# A nanobody against a YopX domain, one question at a time

The target is a YopX protein domain-containing protein.

Target sequence: MRRIKFRGKRIDGKGWIRNSYTLIQDGDGTWLHDNDVEKIDENTLGRFTGLCDKSGKEIYEGDIVKGFCYEDFYTGIKGNVNAVVRWIDIYAGFMFDVGARCFHDMRDARKIEIIGNIFDNPELLATHQ

Starting nanobody, numbered sequentially from its first residue: QVQLVESGGGVVQAGGSLRLSCAASGSLSSDYDMAWYRQAPGNVRRLVAAIDTAGGLTNYEDSVRGRFTISRDNAENTVSLQMNSLKPEDTAIYYCNVDEGYVSGGKYKDSWGQGTQVTVSS

The predicted pose of the binder on its target:
């Protein structure tokens, strides 16, 4: 079974570990295995959602995606919105969070494109267009 | 950690208006959504309206669209709900909610106010 894997950002500044099937959490820290066991920043730990974006990129918890639109009810102005991939407890699943409590189902994965993540690219959340 | 104080509830005749206000204080992240929920007796708490950090994106329950308007003032960390054309079925306790989205470890975190009663008499 290959549905459970993780990513995390290395604390030594050498970037991300991706596609790790081994998560170790102990009194000394949070660790992922790629070629070696490496310590990661646990705040960046993210699960693979099991789905890919429209270009075949694997979608992880904390990814930022584009491809959603909104329309302001009162002004009629339409715009593009970025979304964050989040686990939402009341749905017991990963969702695309576009803000203002609007959640889209992961079945929309084929319509979207990963543009970054909340840890490397927080500026992508500052505005909704 | 975050404190929310609601105000503006009360008793009003059907067709009337009320404005709810909620002030947030404490340790807020730079990126947080604000919302109003309501709970009638014997029912679950349901979303009424929400607004994103920048104030450009809003979301409304279908039964309140066109009657209720959510707005926020980020300088005061305040969210308001203007409620017009009130109906008896709008009677509920209204709760302010802040969603800080991702915090440490990618976890969801939110905060709730104490609630303010709105009663619409027929």

Everything said here about structure and binding comes from a structure prediction model; none of it has been measured in a laboratory.

## 1. D33W with D99S

I'm tempted to drop the D33W, D99S mutant from the panel. Would that mean missing a better predicted binder? In the starting nanobody, the parent sequence here, D33 in CDR1 hydrogen-bonds to the backbone of the target's A100. D99 in CDR3 forms a salt bridge with the target's R86. Both aspartates also sit close to the target's D97, a like charge.

No, drop it; predicted binding falls sharply. The model no longer settles on a trustworthy pose, so there are no new contacts to read. Serine cannot form the salt bridge that D99 offers R86, which may be part of the problem, but the replacements are not separated.

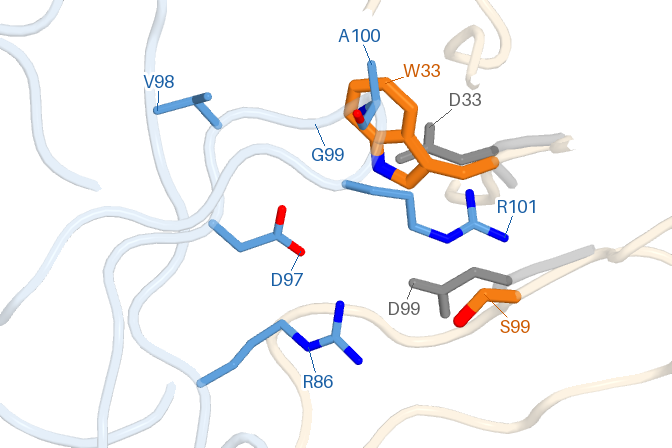
D33W and D99S, with the old side chains gray, the new ones orange and the target's R86, D97, V98, G99, A100 and R101 blue; the mutant is laid onto the earlier design's pose. Each close-up shows one of several predicted models, with close polar atoms joined by dashes; the description keeps to bonds found in a majority of the models.

## 2. D31L with K107R

Rank the D31L, K107R mutant against the parent sequence, still the starting nanobody: which is predicted to bind more strongly? D31 in CDR1 and K107 in CDR3 both lack a steady contact with the target.

The mutant is the stronger in the model, and both replacements carry forward. L31 now lies lightly against the target's L125, and R107 brushes its N43. Elsewhere the binder's Y102 and Y108 lose their packing against the target's R86. Such light contacts don't explain the gain, and it can't be assigned to either replacement.

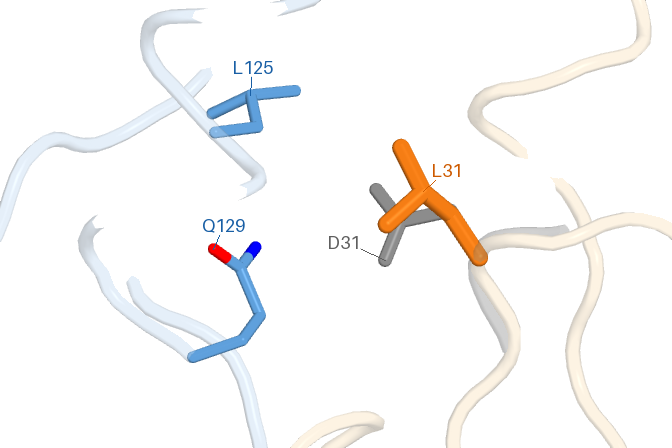
D31L, shown with the target's L125 and Q129.

## 3. R107L

True or false: R107L would cost the binder some of its predicted binding. The parent sequence now has R107, which makes a light contact with the target's N43.

True, and the predicted loss is large. The model finds no dependable placement for this mutant, so L107 has no contacts to report. This replacement is tested alone, so the loss belongs to it. Leucine gives up arginine's positive charge and polar character, a likely reason for the drop.

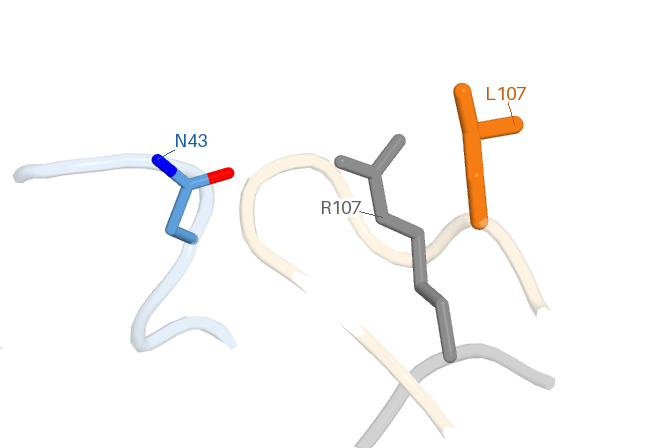
R107L, laid onto the earlier design's pose, with the target's N43.

## 4. A35L

I'm tempted to drop A35L. Would a better predicted binder be missed? A35, in CDR1, packs against the target's R101.

No, drop it; the model predicts much weaker binding and gives no reliable pose. Leucine is considerably larger than alanine, so crowding beside R101 is a reasonable inference.

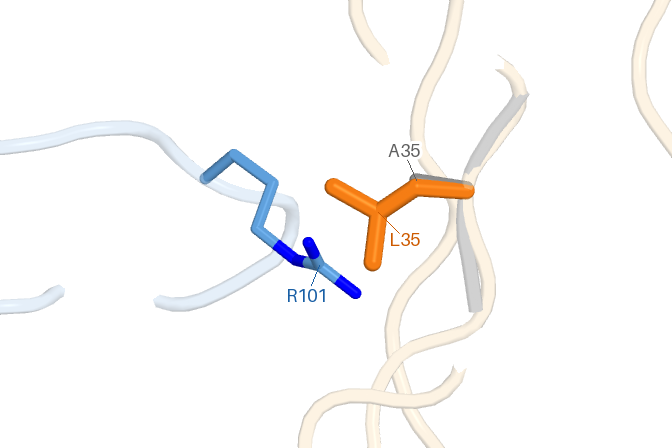
A35L, laid onto the earlier design's pose, with the target's R101.

## 5. G105D

Rank G105D against the parent sequence: which comes out ahead in the prediction? G105, in CDR3, lightly touches the target's N43 and F119.

The parent sequence, by a wide margin. The predicted pose shifts and D105 finds no steady partner. D99 does gain a salt bridge with the target's R101, and Y108 packs on R86, yet neither rescues the mutant. Putting a charged side chain where glycine has none probably disturbs the fit.

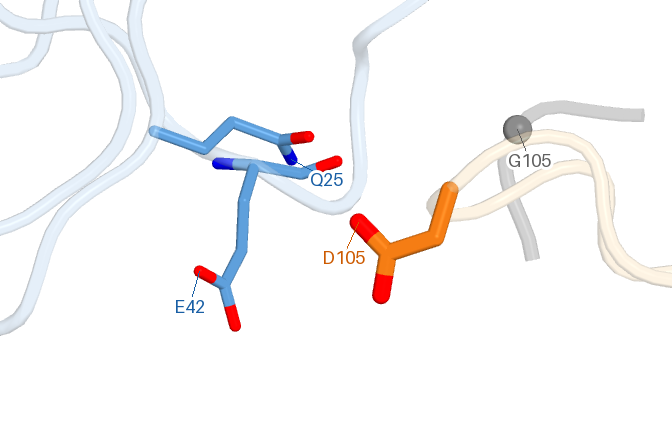
G105D, with the old binder laid onto the new pose and the target's Q25 and E42 drawn.

## 6. D33T, G56T, V98L and Y102H

True or false: the mutant combining D33T, G56T, V98L and Y102H would lose predicted binding. In the parent sequence, the D33 side chain hydrogen-bonds to the backbone of the target's A100, while D33's own backbone bonds to R101. G56 in CDR2 grazes the target's Y70, and V98 in CDR3 grazes R101. Y102 packs on the target's V84 and L125 and hydrogen-bonds to D97.

True; the predicted loss is large, and again no pose can be trusted. Histidine has a smaller aromatic ring than tyrosine and lacks its hydroxyl, so Y102H may contribute, but the combination hides each replacement's share.

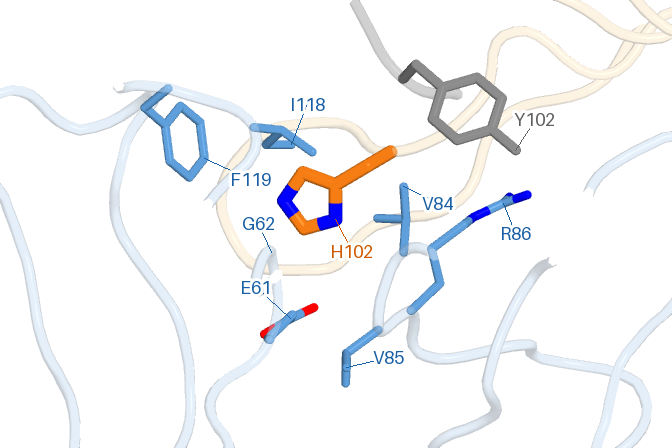
Y102H, shown with the target's E61, G62, V84, V85, R86, I118 and F119.

## 7. L31I, I51L, L57Y and N59S

I'm tempted to drop the L31I, I51L, L57Y, N59S mutant. Does that risk losing a better predicted binder? L31 sits lightly by the target's L125, and I51 in CDR2 lightly by A100. L57 packs on the target's Y70, A100 and H128. N59 hydrogen-bonds to the backbone of A100 and packs on A100 and C102.

No, drop it; predicted binding declines. I31 has no steady contact, while L51 still only grazes A100. Y57 keeps Y70 and H128 but exchanges A100 for V81. S59 keeps the hydrogen bond but loses the packing, plausibly because serine is smaller than asparagine. New packing of D52 on the target's G99 and Y108 on R86 does not make up the difference.

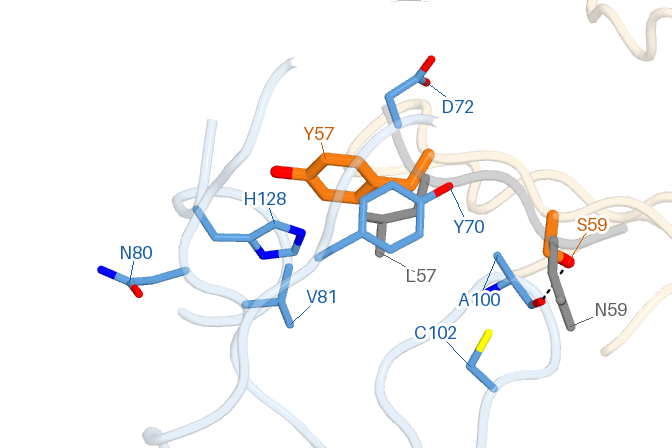
L57Y and N59S, shown with the target's Y70, D72, N80, V81, A100, C102 and H128.

## 8. L31D, D52N, Y108F and D110N

Rank the L31D, D52N, Y108F, D110N mutant against the parent sequence: which is the stronger predicted binder? L31 lightly meets the target's L125. D52 in CDR2 touches A100, H128 and Q129, also lightly, and Y108 grazes R86. D110 in CDR3 has no steady contact.

Neither; the model places them level, and the parent sequence stays. D31 still lies near L125, N52 keeps only the touch on A100, and N110 remains without a partner. F108 packs more firmly on the target's R86. Small gains and losses may simply balance.

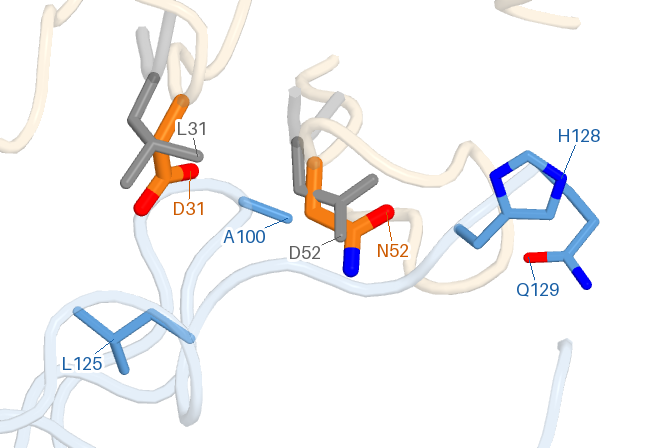
D52N and L31D, shown with the target's A100, L125, H128 and Q129.

## 9. D33S, D52N, G56T and Y108F

True or false: the D33S, D52N, G56T, Y108F mutant would give up some predicted binding. D33 bonds to the target's A100 and R101 as before, D52 lightly touches A100, H128 and Q129, G56 grazes Y70, and Y108 grazes R86.

False; it gains predicted binding, and all these replacements carry forward. S33 rests lightly by the target's A100 and R101, N52 packs on G99, T56 touches Q129, and F108 packs on R86. L31 now packs on the target's P122 and L125, and L57 on V98. Y37 loses a hydrogen bond to R101, and T58 loses a backbone one to Y70. D52N and Y108F also appear in the preceding mutant, which is only level, so the source of the gain stays open.

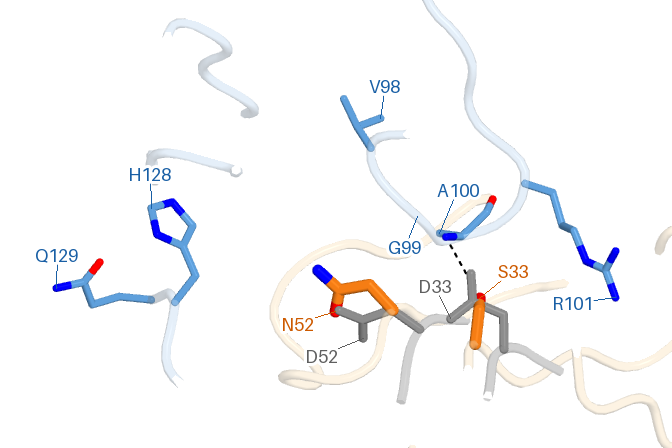
D52N and D33S, shown with the target's V98, G99, A100, R101, H128 and Q129.

## 10. L31I with T53G

I'm tempted to drop the L31I, T53G mutant. Would that mean missing a better predicted binder? In the new parent sequence, L31 packs on the target's P122 and L125, while T53 in CDR2 has no steady contact.

No; it is predicted to bind about the same, and the parent sequence stays. Neither I31 nor G53 holds a steady contact. The binder's Y32, however, now packs on the target's V84 and D97 and hydrogen-bonds to the backbone of D97, which may offset what L31 gives up.

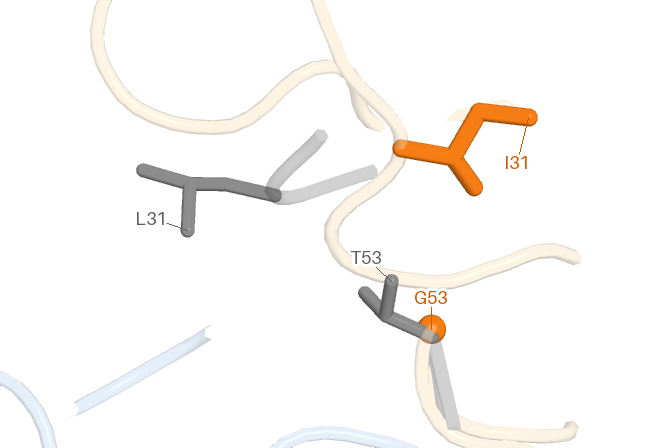
L31I and T53G, with the old binder laid onto the new pose; no target residue is close enough to be drawn.

## 11. A54T, L57V, N59E and N97Q

Rank the A54T, L57V, N59E, N97Q mutant against the parent sequence: which does the model favor? A54 in CDR2 lightly touches the target's A126. L57 packs on Y70, V98 and A100. N59 hydrogen-bonds to the backbone of A100 and packs on A100 and C102. N97 in CDR3 hydrogen-bonds to R101.

The parent sequence is predicted to bind more strongly. T54 packs on the target's T127, V57 keeps its contacts and adds V81 and C102, and Q97 keeps its hydrogen bond. E59 retains only C102. The pose also shifts: Y32 gains contacts with V84 and D97, but L31 leaves P122 and L125, and L47 leaves R101. Glutamate's added size and charge at position 59 may be to blame, though the combination leaves this unproven.

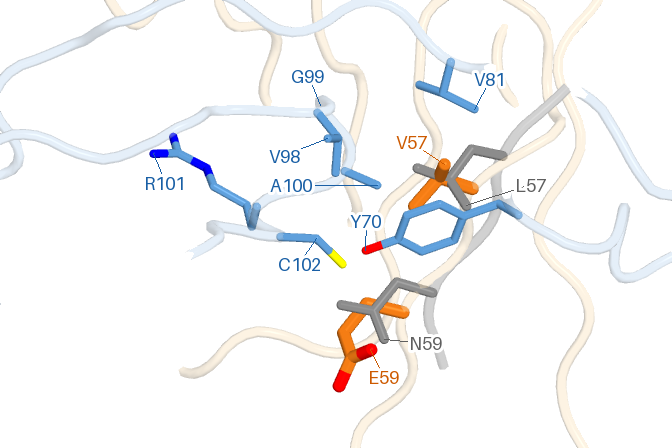
L57V and N59E, shown with the target's Y70, V81, V98, G99, A100, R101 and C102.

## 12. A50S with Y102G

True or false: the A50S, Y102G mutant would cost some predicted binding. A50 in CDR2 packs on the target's A100 and R101. Y102 packs on G62, I118 and F119.

True, binding is predicted to weaken. S50 gains a hydrogen bond to the backbone of A100 but no longer packs on R101, and G102 only grazes R86. N59 also loses its bond to and packing on A100, and the backbone of G105 loses its bond to N43. Glycine has no aromatic ring to cover what Y102 covered, a likely factor.

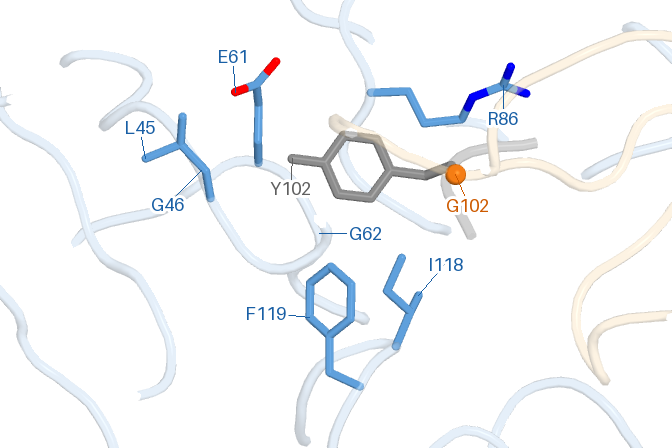
Y102G, shown with the target's L45, G46, E61, G62, R86, I118 and F119.

## 13. V103T

I'm tempted to drop V103T. Would a better predicted binder go with it? V103, in CDR3, has no steady contact with the target.

No; predicted binding is about the same, and the parent sequence stays. T103 makes no steady contact either, though the backbone of G105 loses its hydrogen bond to the target's N43. Valine and threonine are similar in size, which fits the small effect.

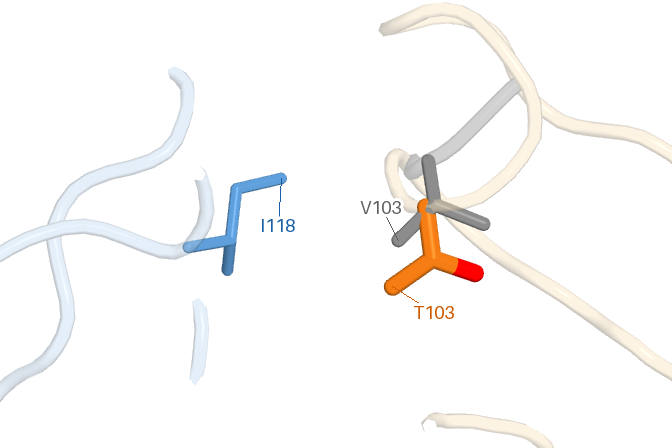
V103T, shown with the target's I118.

## 14. E100Q

Rank E100Q against the parent sequence: which binds more strongly in the model? E100, in CDR3, has no steady contact with the target.

The mutant appears stronger, and E100Q carries forward. Q100 touches nothing steadily either. Around it, Y32 now packs on the target's I118 and L125, and Y37 hydrogen-bonds to R101, while L31 loses P122 and L125 and D99 loses its salt bridge with R86. The replacement removes a negative charge, but the contacts don't show why that should help.

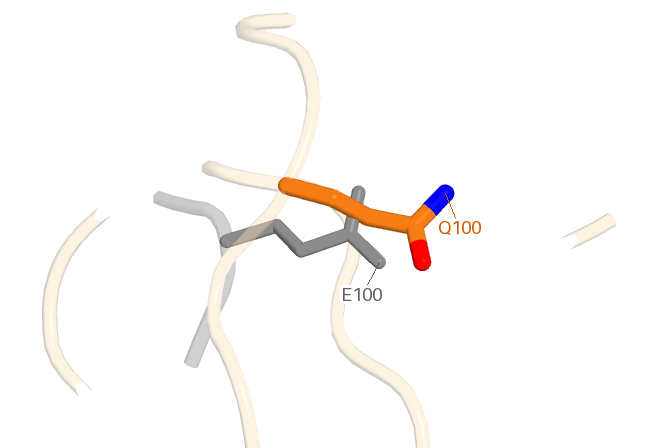
E100Q; no target residue is close enough to be drawn.

## 15. T53Y with Y102N

True or false: the T53Y, Y102N mutant would lose predicted binding. In the latest parent sequence, T53 packs on the target's L125 and Q129 and hydrogen-bonds to Q129 through both side chain and backbone. Y102 packs on G62, I118 and F119, and hydrogen-bonds to the backbone of G62.

True, it is predicted to bind less well. Y53 keeps only L125, and N102 is left with a hydrogen bond from its backbone to R86. N52 loses its contacts with Q129. Y32 leaves I118 for V84, D97 and G99. Asparagine lacks tyrosine's aromatic ring, which may explain the packing lost at 102.

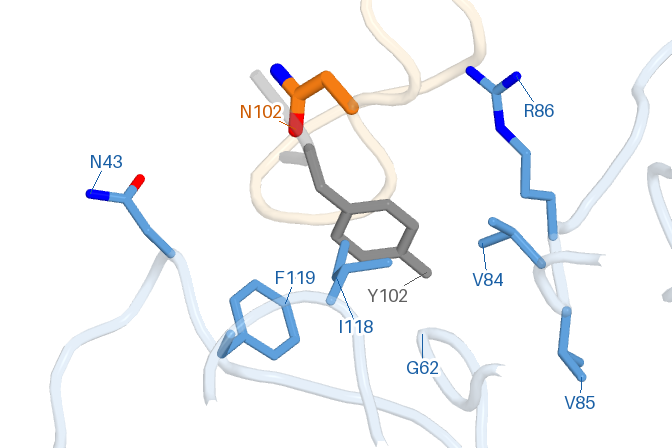
Y102N, shown with the target's N43, G62, V84, V85, R86, I118 and F119.

## 16. T58P with G105K

I'm tempted to drop the T58P, G105K mutant. Does that risk a better predicted binder? T58 in CDR2 lightly touches the target's D72 and A100, and G105 lightly touches L45, R47, E61 and W87.

No, drop it; predicted binding is far weaker. P58 has no steady contact. K105 packs on the target's E42, S33 gains hydrogen bonds to R101, and A54 packs on A126. Against that, Y32 leaves I118, S33 loses the backbone of A100, and N52 loses that of Q129. A long side chain in glycine's place may disrupt the fit, though T58P could share the blame.

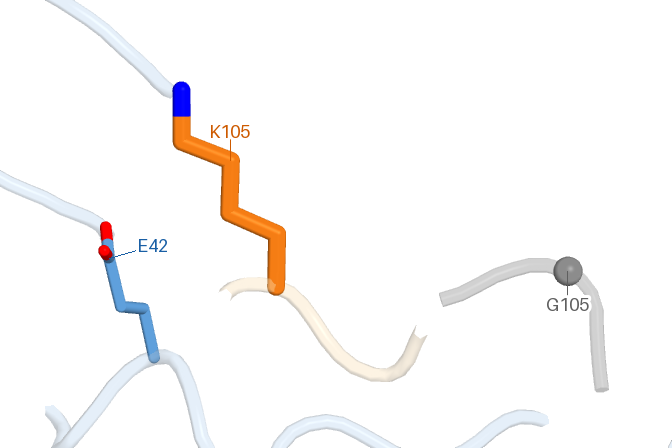
G105K, with the old binder laid onto the new pose and the target's E42 drawn.

## Which sequence comes out on top?

The E100Q mutant remains the best. It carries D31L, D33S, D52N, G56T, E100Q, K107R and Y108F, and is predicted to bind far better than the starting nanobody, with moderate confidence in its interface.

Final nanobody: QVQLVESGGGVVQAGGSLRLSCAASGSLSSLYSMAWYRQAPGNVRRLVAAINTAGTLTNYEDSVRGRFTISRDNAENTVSLQMNSLKPEDTAIYYCNVDQGYVSGGRFKDSWGQGTQVTVSS

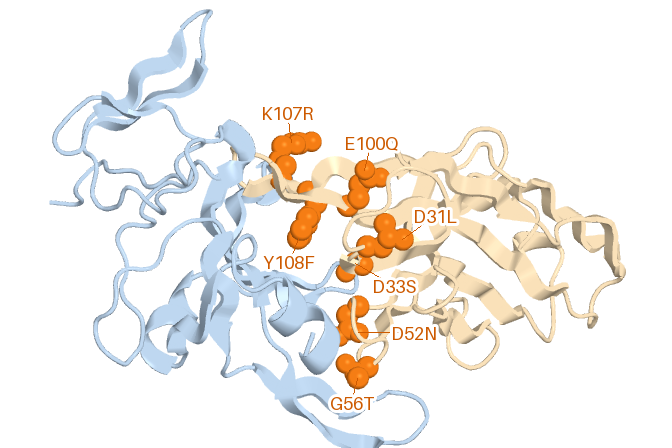
The whole final complex, with the target pale blue, the binder pale orange and the side chains that differ from the start as orange spheres.

## What does this target want from a binder?

The predictions favor an aromatic side chain at 102, packed on the target's G62, I118 and F119. Histidine, glycine and asparagine there all appear in weaker mutants, though always alongside other replacements. They also favor arginine at 107, which forms a salt bridge with the target's D89 in the final model; leucine alone is predicted to be very costly.

Around the target's A100 and R101, small or modest side chains suit best: A35, A50, S33 and N59. Leucine at 35 fails alone, while serine or glutamate at 59 appears only in weaker combinations. D99 offers R101 a negative charge. L57 supplies nonpolar packing on Y70, V98 and A100, and F108 packs on R86 and I118.

Position 105 is best left as glycine: aspartate alone is predicted to do great harm, and lysine fares as badly in company with T58P. Positions 31 and 103 look more forgiving. Finally, E100Q is a reminder that a residue without a steady contact can still matter to the prediction, for reasons the contacts may not reveal.